# Side Chains at the Interface: A Minibinder and a MerR Regulator

Our target was a MerR family transcriptional regulator from Gammaproteobacteria.

Target sequence: MAVTGMIFDETAEITVVELCAACSVDQQMIKDLIAEGILELIDNGGEKTRLPYSSVRRTHTVVHLQRDLGVNLAGAALALELLERIEHLRARLRQR

Starting minibinder: MSIEEFRELFREVLEEALEVGELSEEVIEELAKRIRKIKNEEFREQMLEVLKEVAEEFRKENS

Every structure and every effect on binding described here came from computation, and none was measured.

## Around the target's L69 and N72

We begin in the binder's first helix, with the substitution I3V. The original isoleucine only grazed the target's L69. Predicted binding was essentially unchanged, so the starting design remained the incumbent, our best so far. Valine settled against that leucine, and the binder's M1 gained a backbone hydrogen bond to target D68, apparently to little benefit.

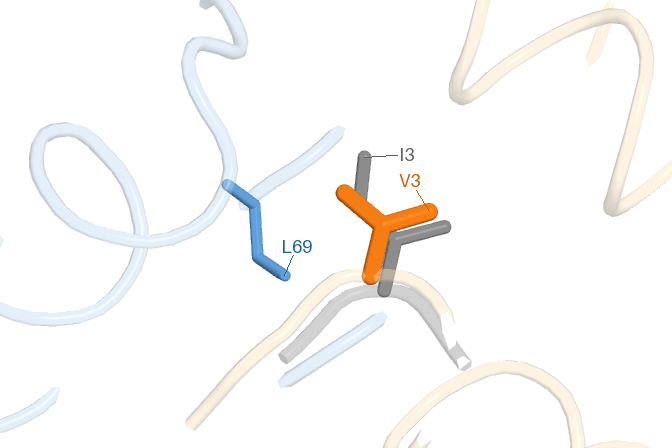
I3V beside target L69, with the old side chain in gray, the new one in orange and the target in blue. Only one of the repeated predictions is pictured each time, with dashes for its possible hydrogen bonds; the discussion ignores those that don't recur across predictions.

Next came N40D, in a binder loop. The asparagine lay against target V71 and hydrogen-bonded to the backbone of target L69 and G70. Predicted affinity fell sharply, and the candidate could not be placed reliably on the target. Aspartate cannot donate hydrogen bonds as asparagine's amide does, which probably mattered with the loop in this position.

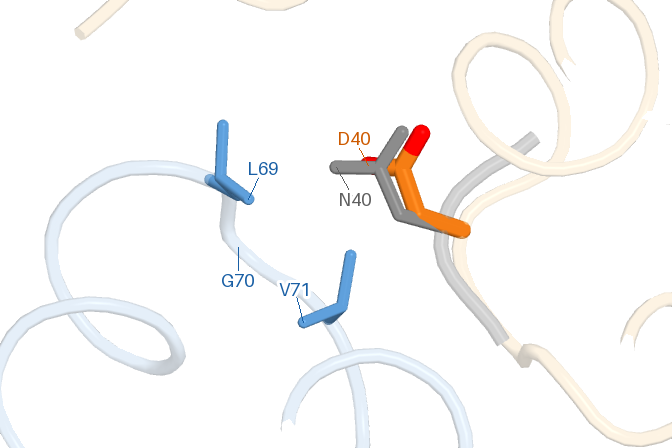
N40D with target L69, G70 and V71.

Next door, K39E reversed the charge of a lysine that touched target N72 and made a backbone hydrogen bond to it. This left predicted binding about where it was. Glutamate kept the touch and lost the bond, suggesting that neither that bond nor the positive charge was essential.

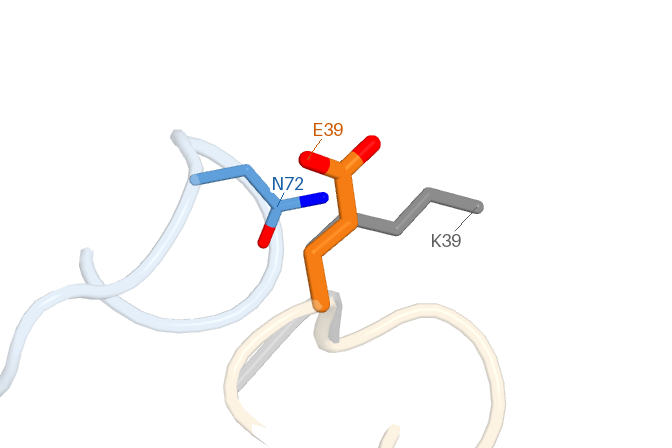
K39E beside target N72.

## Along the target's helical face, from A74 to L93

The binder's V13 nestled against target L82, R85 and I86, and V13K put a lysine there. The substitution was predicted to weaken binding severely. No dependable bound arrangement emerged. Consider the surroundings: a long, positive side chain was probably a poor fit between hydrophobic residues and beside an arginine.

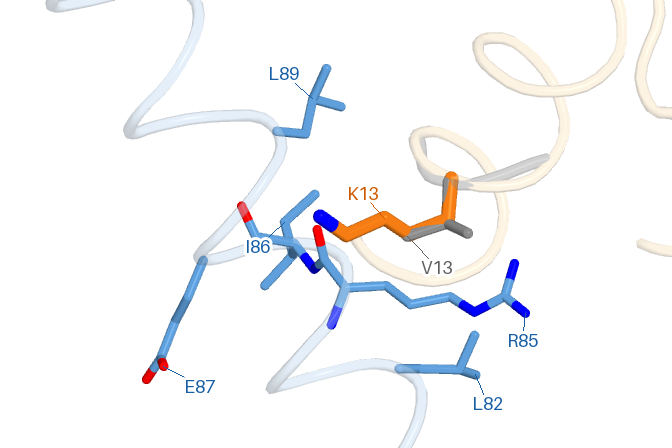
V13K laid onto the earlier pose, among target L82, R85, I86, E87 and L89.

One helical turn along, A17S added a hydroxyl to an alanine that had no lasting contact with the target. Predicted binding was improved, and this candidate became the incumbent. Serine itself only brushed target L89, but the whole binder shifted. Its F6 gained target G75 and L78, and its L9 gained target A79, while its M1, V13 and K37 each gave up a contact. The benefit plausibly came from this reseating more than from anything the serine touched.

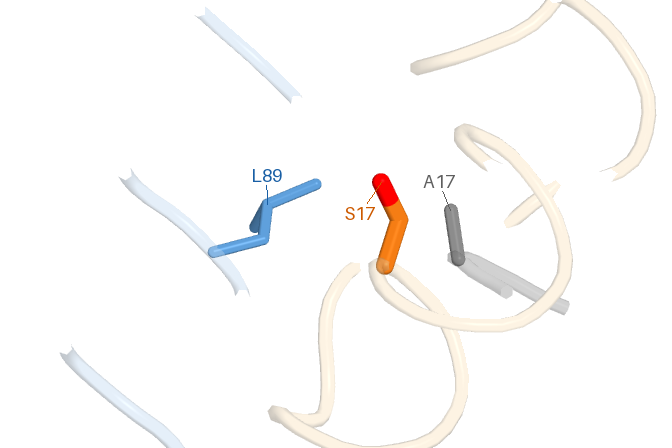
A17S near target L89, with the old binder laid onto the new pose.

With S17 carried forward, V20A trimmed a valine that rested on target L89, R92 and L93. Predicted affinity held about level. Alanine made no stable contact, and the binder moved again, its F6 trading target G75 and L78 for L65 and L69. That alternative packing may have offset the loss.

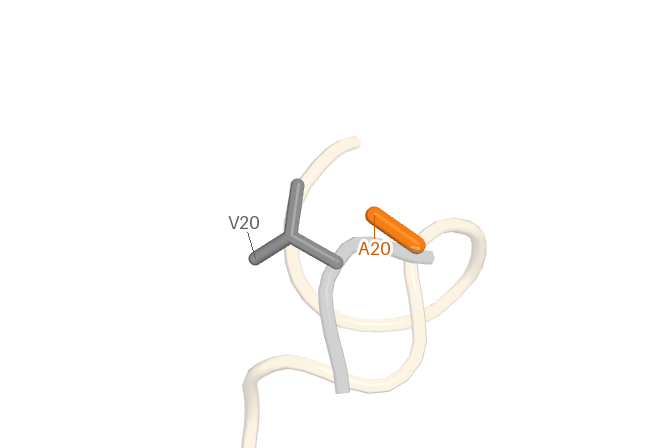
V20A, with the old binder laid onto the new pose and no target residue close enough to draw.

I38W placed a tryptophan in a binder loop, where isoleucine had just skimmed target A74 and L78. Predicted binding was greatly reduced. The complex was too uncertain to yield new contacts, but a reasonable guess is that the bulky ring had no room.

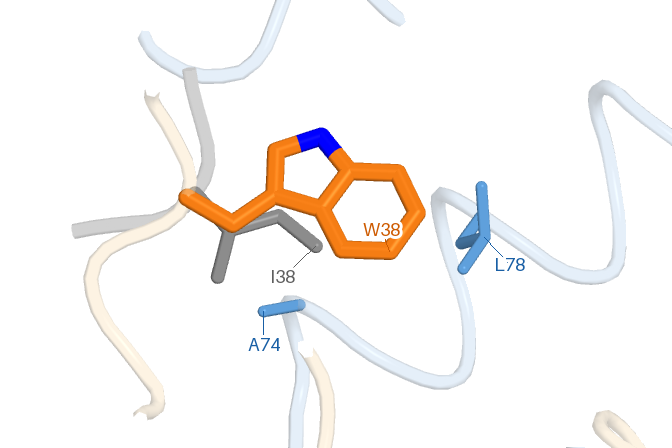
I38W laid onto the earlier pose, near target A74 and L78.

## The target's arginines and the leucines among them

Back at binder position 20, V20F enlarged the valine lying on target L89, R92 and L93. Predicted affinity fell. Yet phenylalanine kept those partners and reached target R96, adding a backbone hydrogen bond there. The cost may have lain nearby, since the binder's E22 lost its salt bridge to target R92, and its E16 lost packing against target R90.

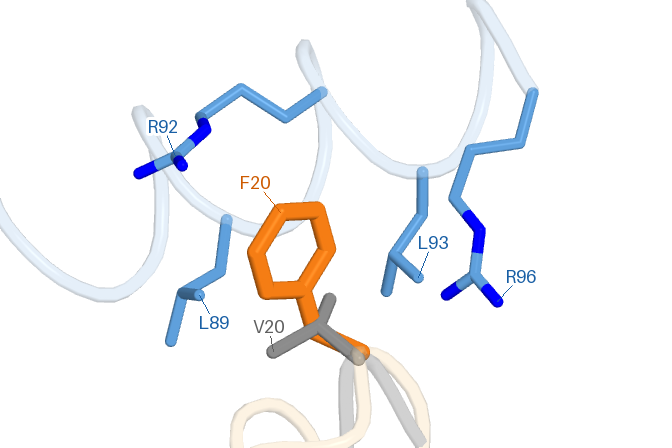
V20F with target L89, R92, L93 and R96.

E12Q neutralized a binder glutamate that leaned on target I86 and formed a salt bridge with target R90. There was no appreciable change in predicted binding. Glutamine preserved the packing and hydrogen-bonded to the arginine, so the charge seemed dispensable.

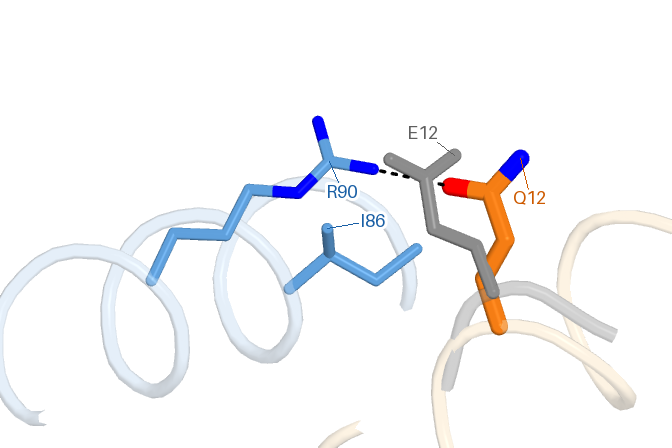
E12Q with target I86 and R90.

Then L9A shortened a binder leucine that sat against target A79, L82 and L83. Predicted binding was much the same. The binder slid, bringing the alanine to target I86 and its F6 to target L65 and L69. Here too, rearrangement may have compensated for a smaller side chain.

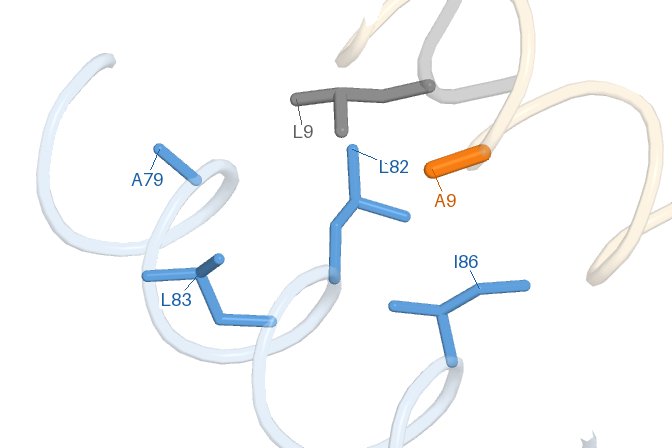
L9A with target A79, L82, L83 and I86.

V20L lengthened the valine on target L89, R92 and L93 by one carbon. Predicted affinity hardly moved. Leucine held those contacts and added target R96. The binder's E22 lost its bridge to target R85 but kept the one to R92, which may be why leucine was tolerated better than phenylalanine.

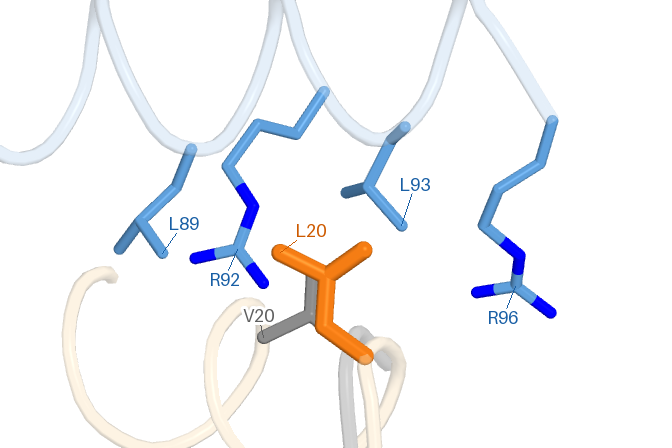
V20L with target L89, R92, L93 and R96.

What about the binder's E22 itself? It bridged to target R85 and R92, and E22K reversed its charge. This was predicted to impair binding. Lysine found some packing on target L89, but the salt bridges were gone and its positive charge sat near target R92, a likely source of repulsion.

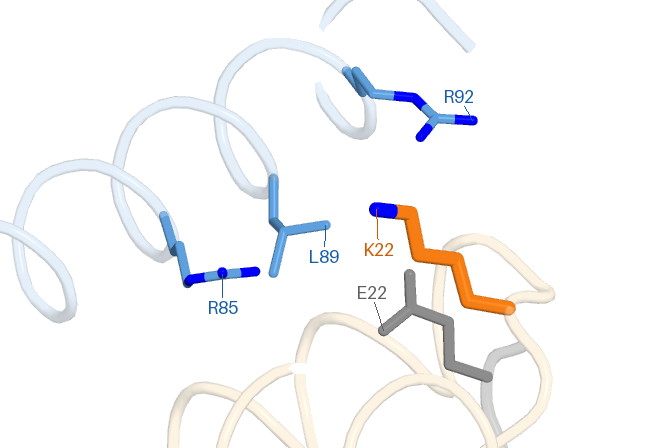
E22K with target R85, L89 and R92.

In the binder's second helix, L31I changed the branching of a leucine in faint contact with target L82. Predicted binding was effectively unchanged, and the A17S design remained the incumbent. Isoleucine had no consistent partner, although the binder's V13 regained target L82. Position 31 appeared peripheral.

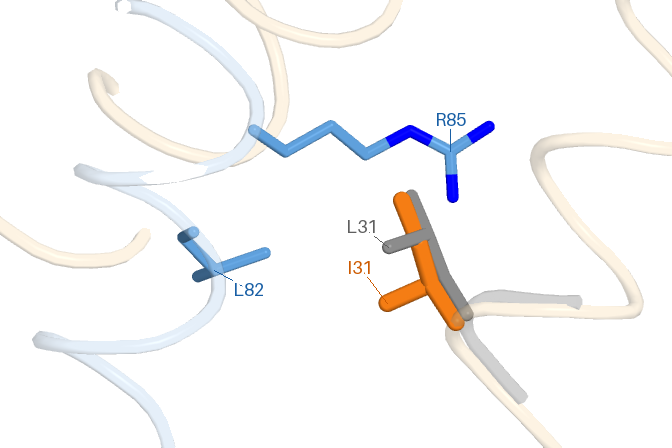
L31I near target L82 and R85.

## The two ends of the target site

F43H, in the binder's third helix, replaced a phenylalanine that lay over target A74 and G75. Predicted binding was reduced. Histidine retained only the alanine contact. Such small target residues leave an open surface, which the smaller, more polar ring probably covered less well.

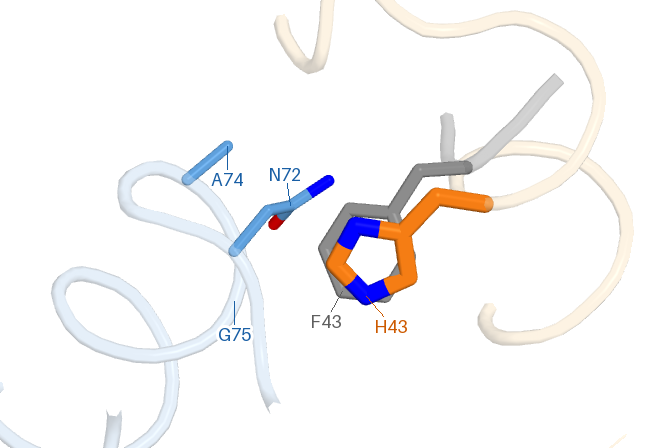
F43H with target N72, A74 and G75.

N40D then came up again, now on the A17S incumbent, where the asparagine only lightly touched target N72. Predicted affinity rose, making A17S/N40D the incumbent. Aspartate's contact was just as light, while the binder's F43 gained target L78 and its E16 lost packing on target R90.

Why the reversal? In the shifted pose, asparagine no longer bonded to the target backbone, so replacing it presumably cost little. The gain is harder to explain, though the extra packing by the binder's F43 may have contributed.

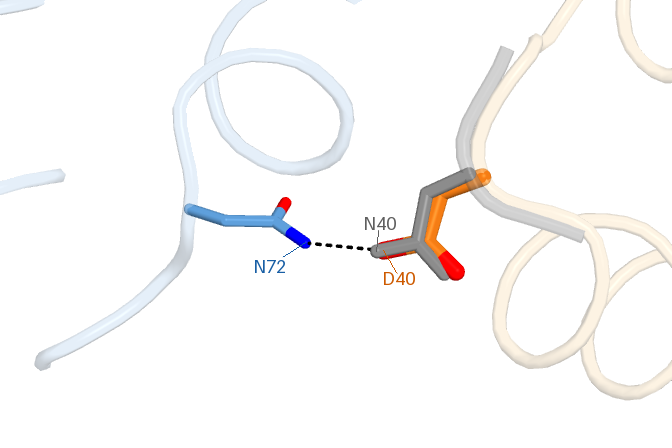
N40D beside target N72.

V20A also returned, this time on A17S/N40D, again removing the valine from target L89, R92 and L93. Predicted affinity dropped steeply. Alanine lost hold of that patch and the binder shifted. Its M1 lost target L69 and A79, and its F6 left target G75 for L69 and L82. Rearrangement apparently failed to compensate this time, though the contacts did not clearly show why.

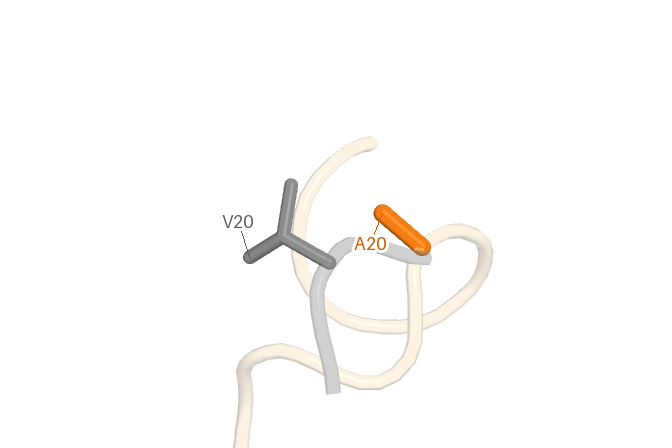
V20A, with the old binder overlaid on the new pose and no target residue within drawing range.

Near the binder's N-terminus, S2A removed the hydroxyl from a serine with no persistent target contact. It was predicted to strengthen binding, and S2A/A17S/N40D took over as incumbent. Alanine grazed target L69 and V71, and the binder's E5 came to rest on that leucine, although its M1 and V13 lost contacts. A small nonpolar group may have suited this hydrophobic edge better.

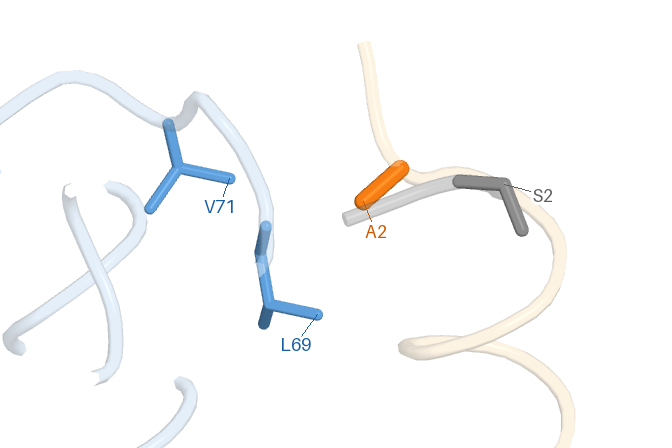
S2A near target L69 and V71.

## The salt bridges at target R85 and R90

E30R reversed the charge of a binder glutamate that paired with target R85. A large fall in predicted affinity followed. The new arginine did bridge to target E81, but it also sat close to the positive target R85. The binder shifted, and its E5, F6 and L9 lost target L69, G75 and A79, respectively. Repulsion and disturbed packing probably outweighed the new bridge.

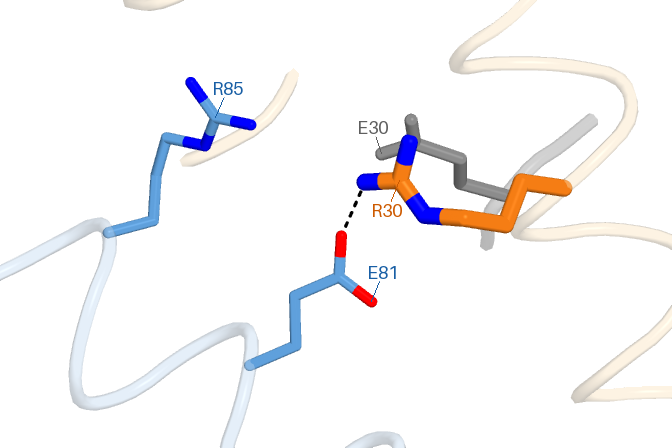
E30R with target E81 and R85, the old binder laid onto the new pose.

E12S shortened the binder glutamate that touched target I86 and bridged to target R90. Predicted binding stayed about the same, and the incumbent stood. Serine kept the isoleucine contact without engaging the arginine, suggesting, as glutamine had, that this bridge contributed little.

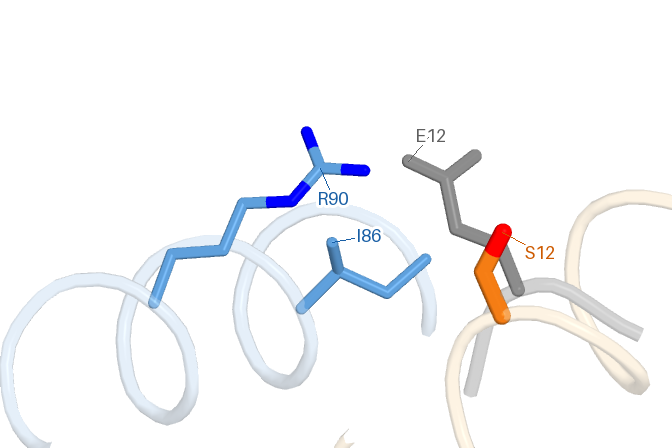
E12S with target I86 and R90.

## The interface as a whole

The best design overall carried S2A/A17S/N40D. Its predicted binding was greatly improved over the start, and its interface was modelled with confidence.

Final sequence: MAIEEFRELFREVLEESLEVGELSEEVIEELAKRIRKIKDEEFREQMLEVLKEVAEEFRKENS

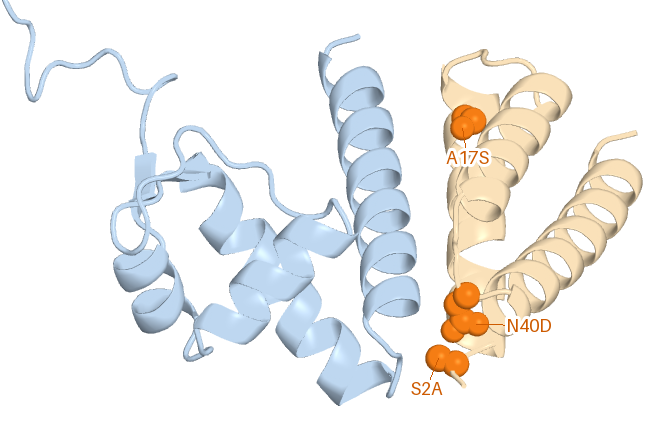
The final complex, with the target in pale blue, the binder in pale orange and the substituted side chains as orange spheres.

So what did this target want? The predictions favored a hydrophobic stripe along its helical face. The binder's F6, L9, F10 and V13 covered the target from V71 to I86, while its F43 and M47 met target L78. Binder position 43 preferred phenylalanine to histidine. Position 20, against target L89, R92 and L93, suited a medium aliphatic side chain: valine or leucine served, phenylalanine did worse, and alanine was tolerated in only one of two backgrounds.

Beside the stripe, the predictions favored acidic residues at binder positions 22 and 30, facing the target's R85 and R92 patch. The binder's E16 and R34 also bridged to target R90 and E81, though neither was varied, and position 12 needed no charge. At the margins, the favored binder residues were alanine at 2, serine at 17 and, with that serine present, aspartate at 40, which hydrogen-bonded to target N72 in the final model.

The predictions argued against positive charge at binder positions 13, 22 and 30, against tryptophan at 38, and against aspartate at 40 while the asparagine there still bonded to the target backbone. They also favored retesting substitutions as the design changed, because the same one could fare very differently in a new background.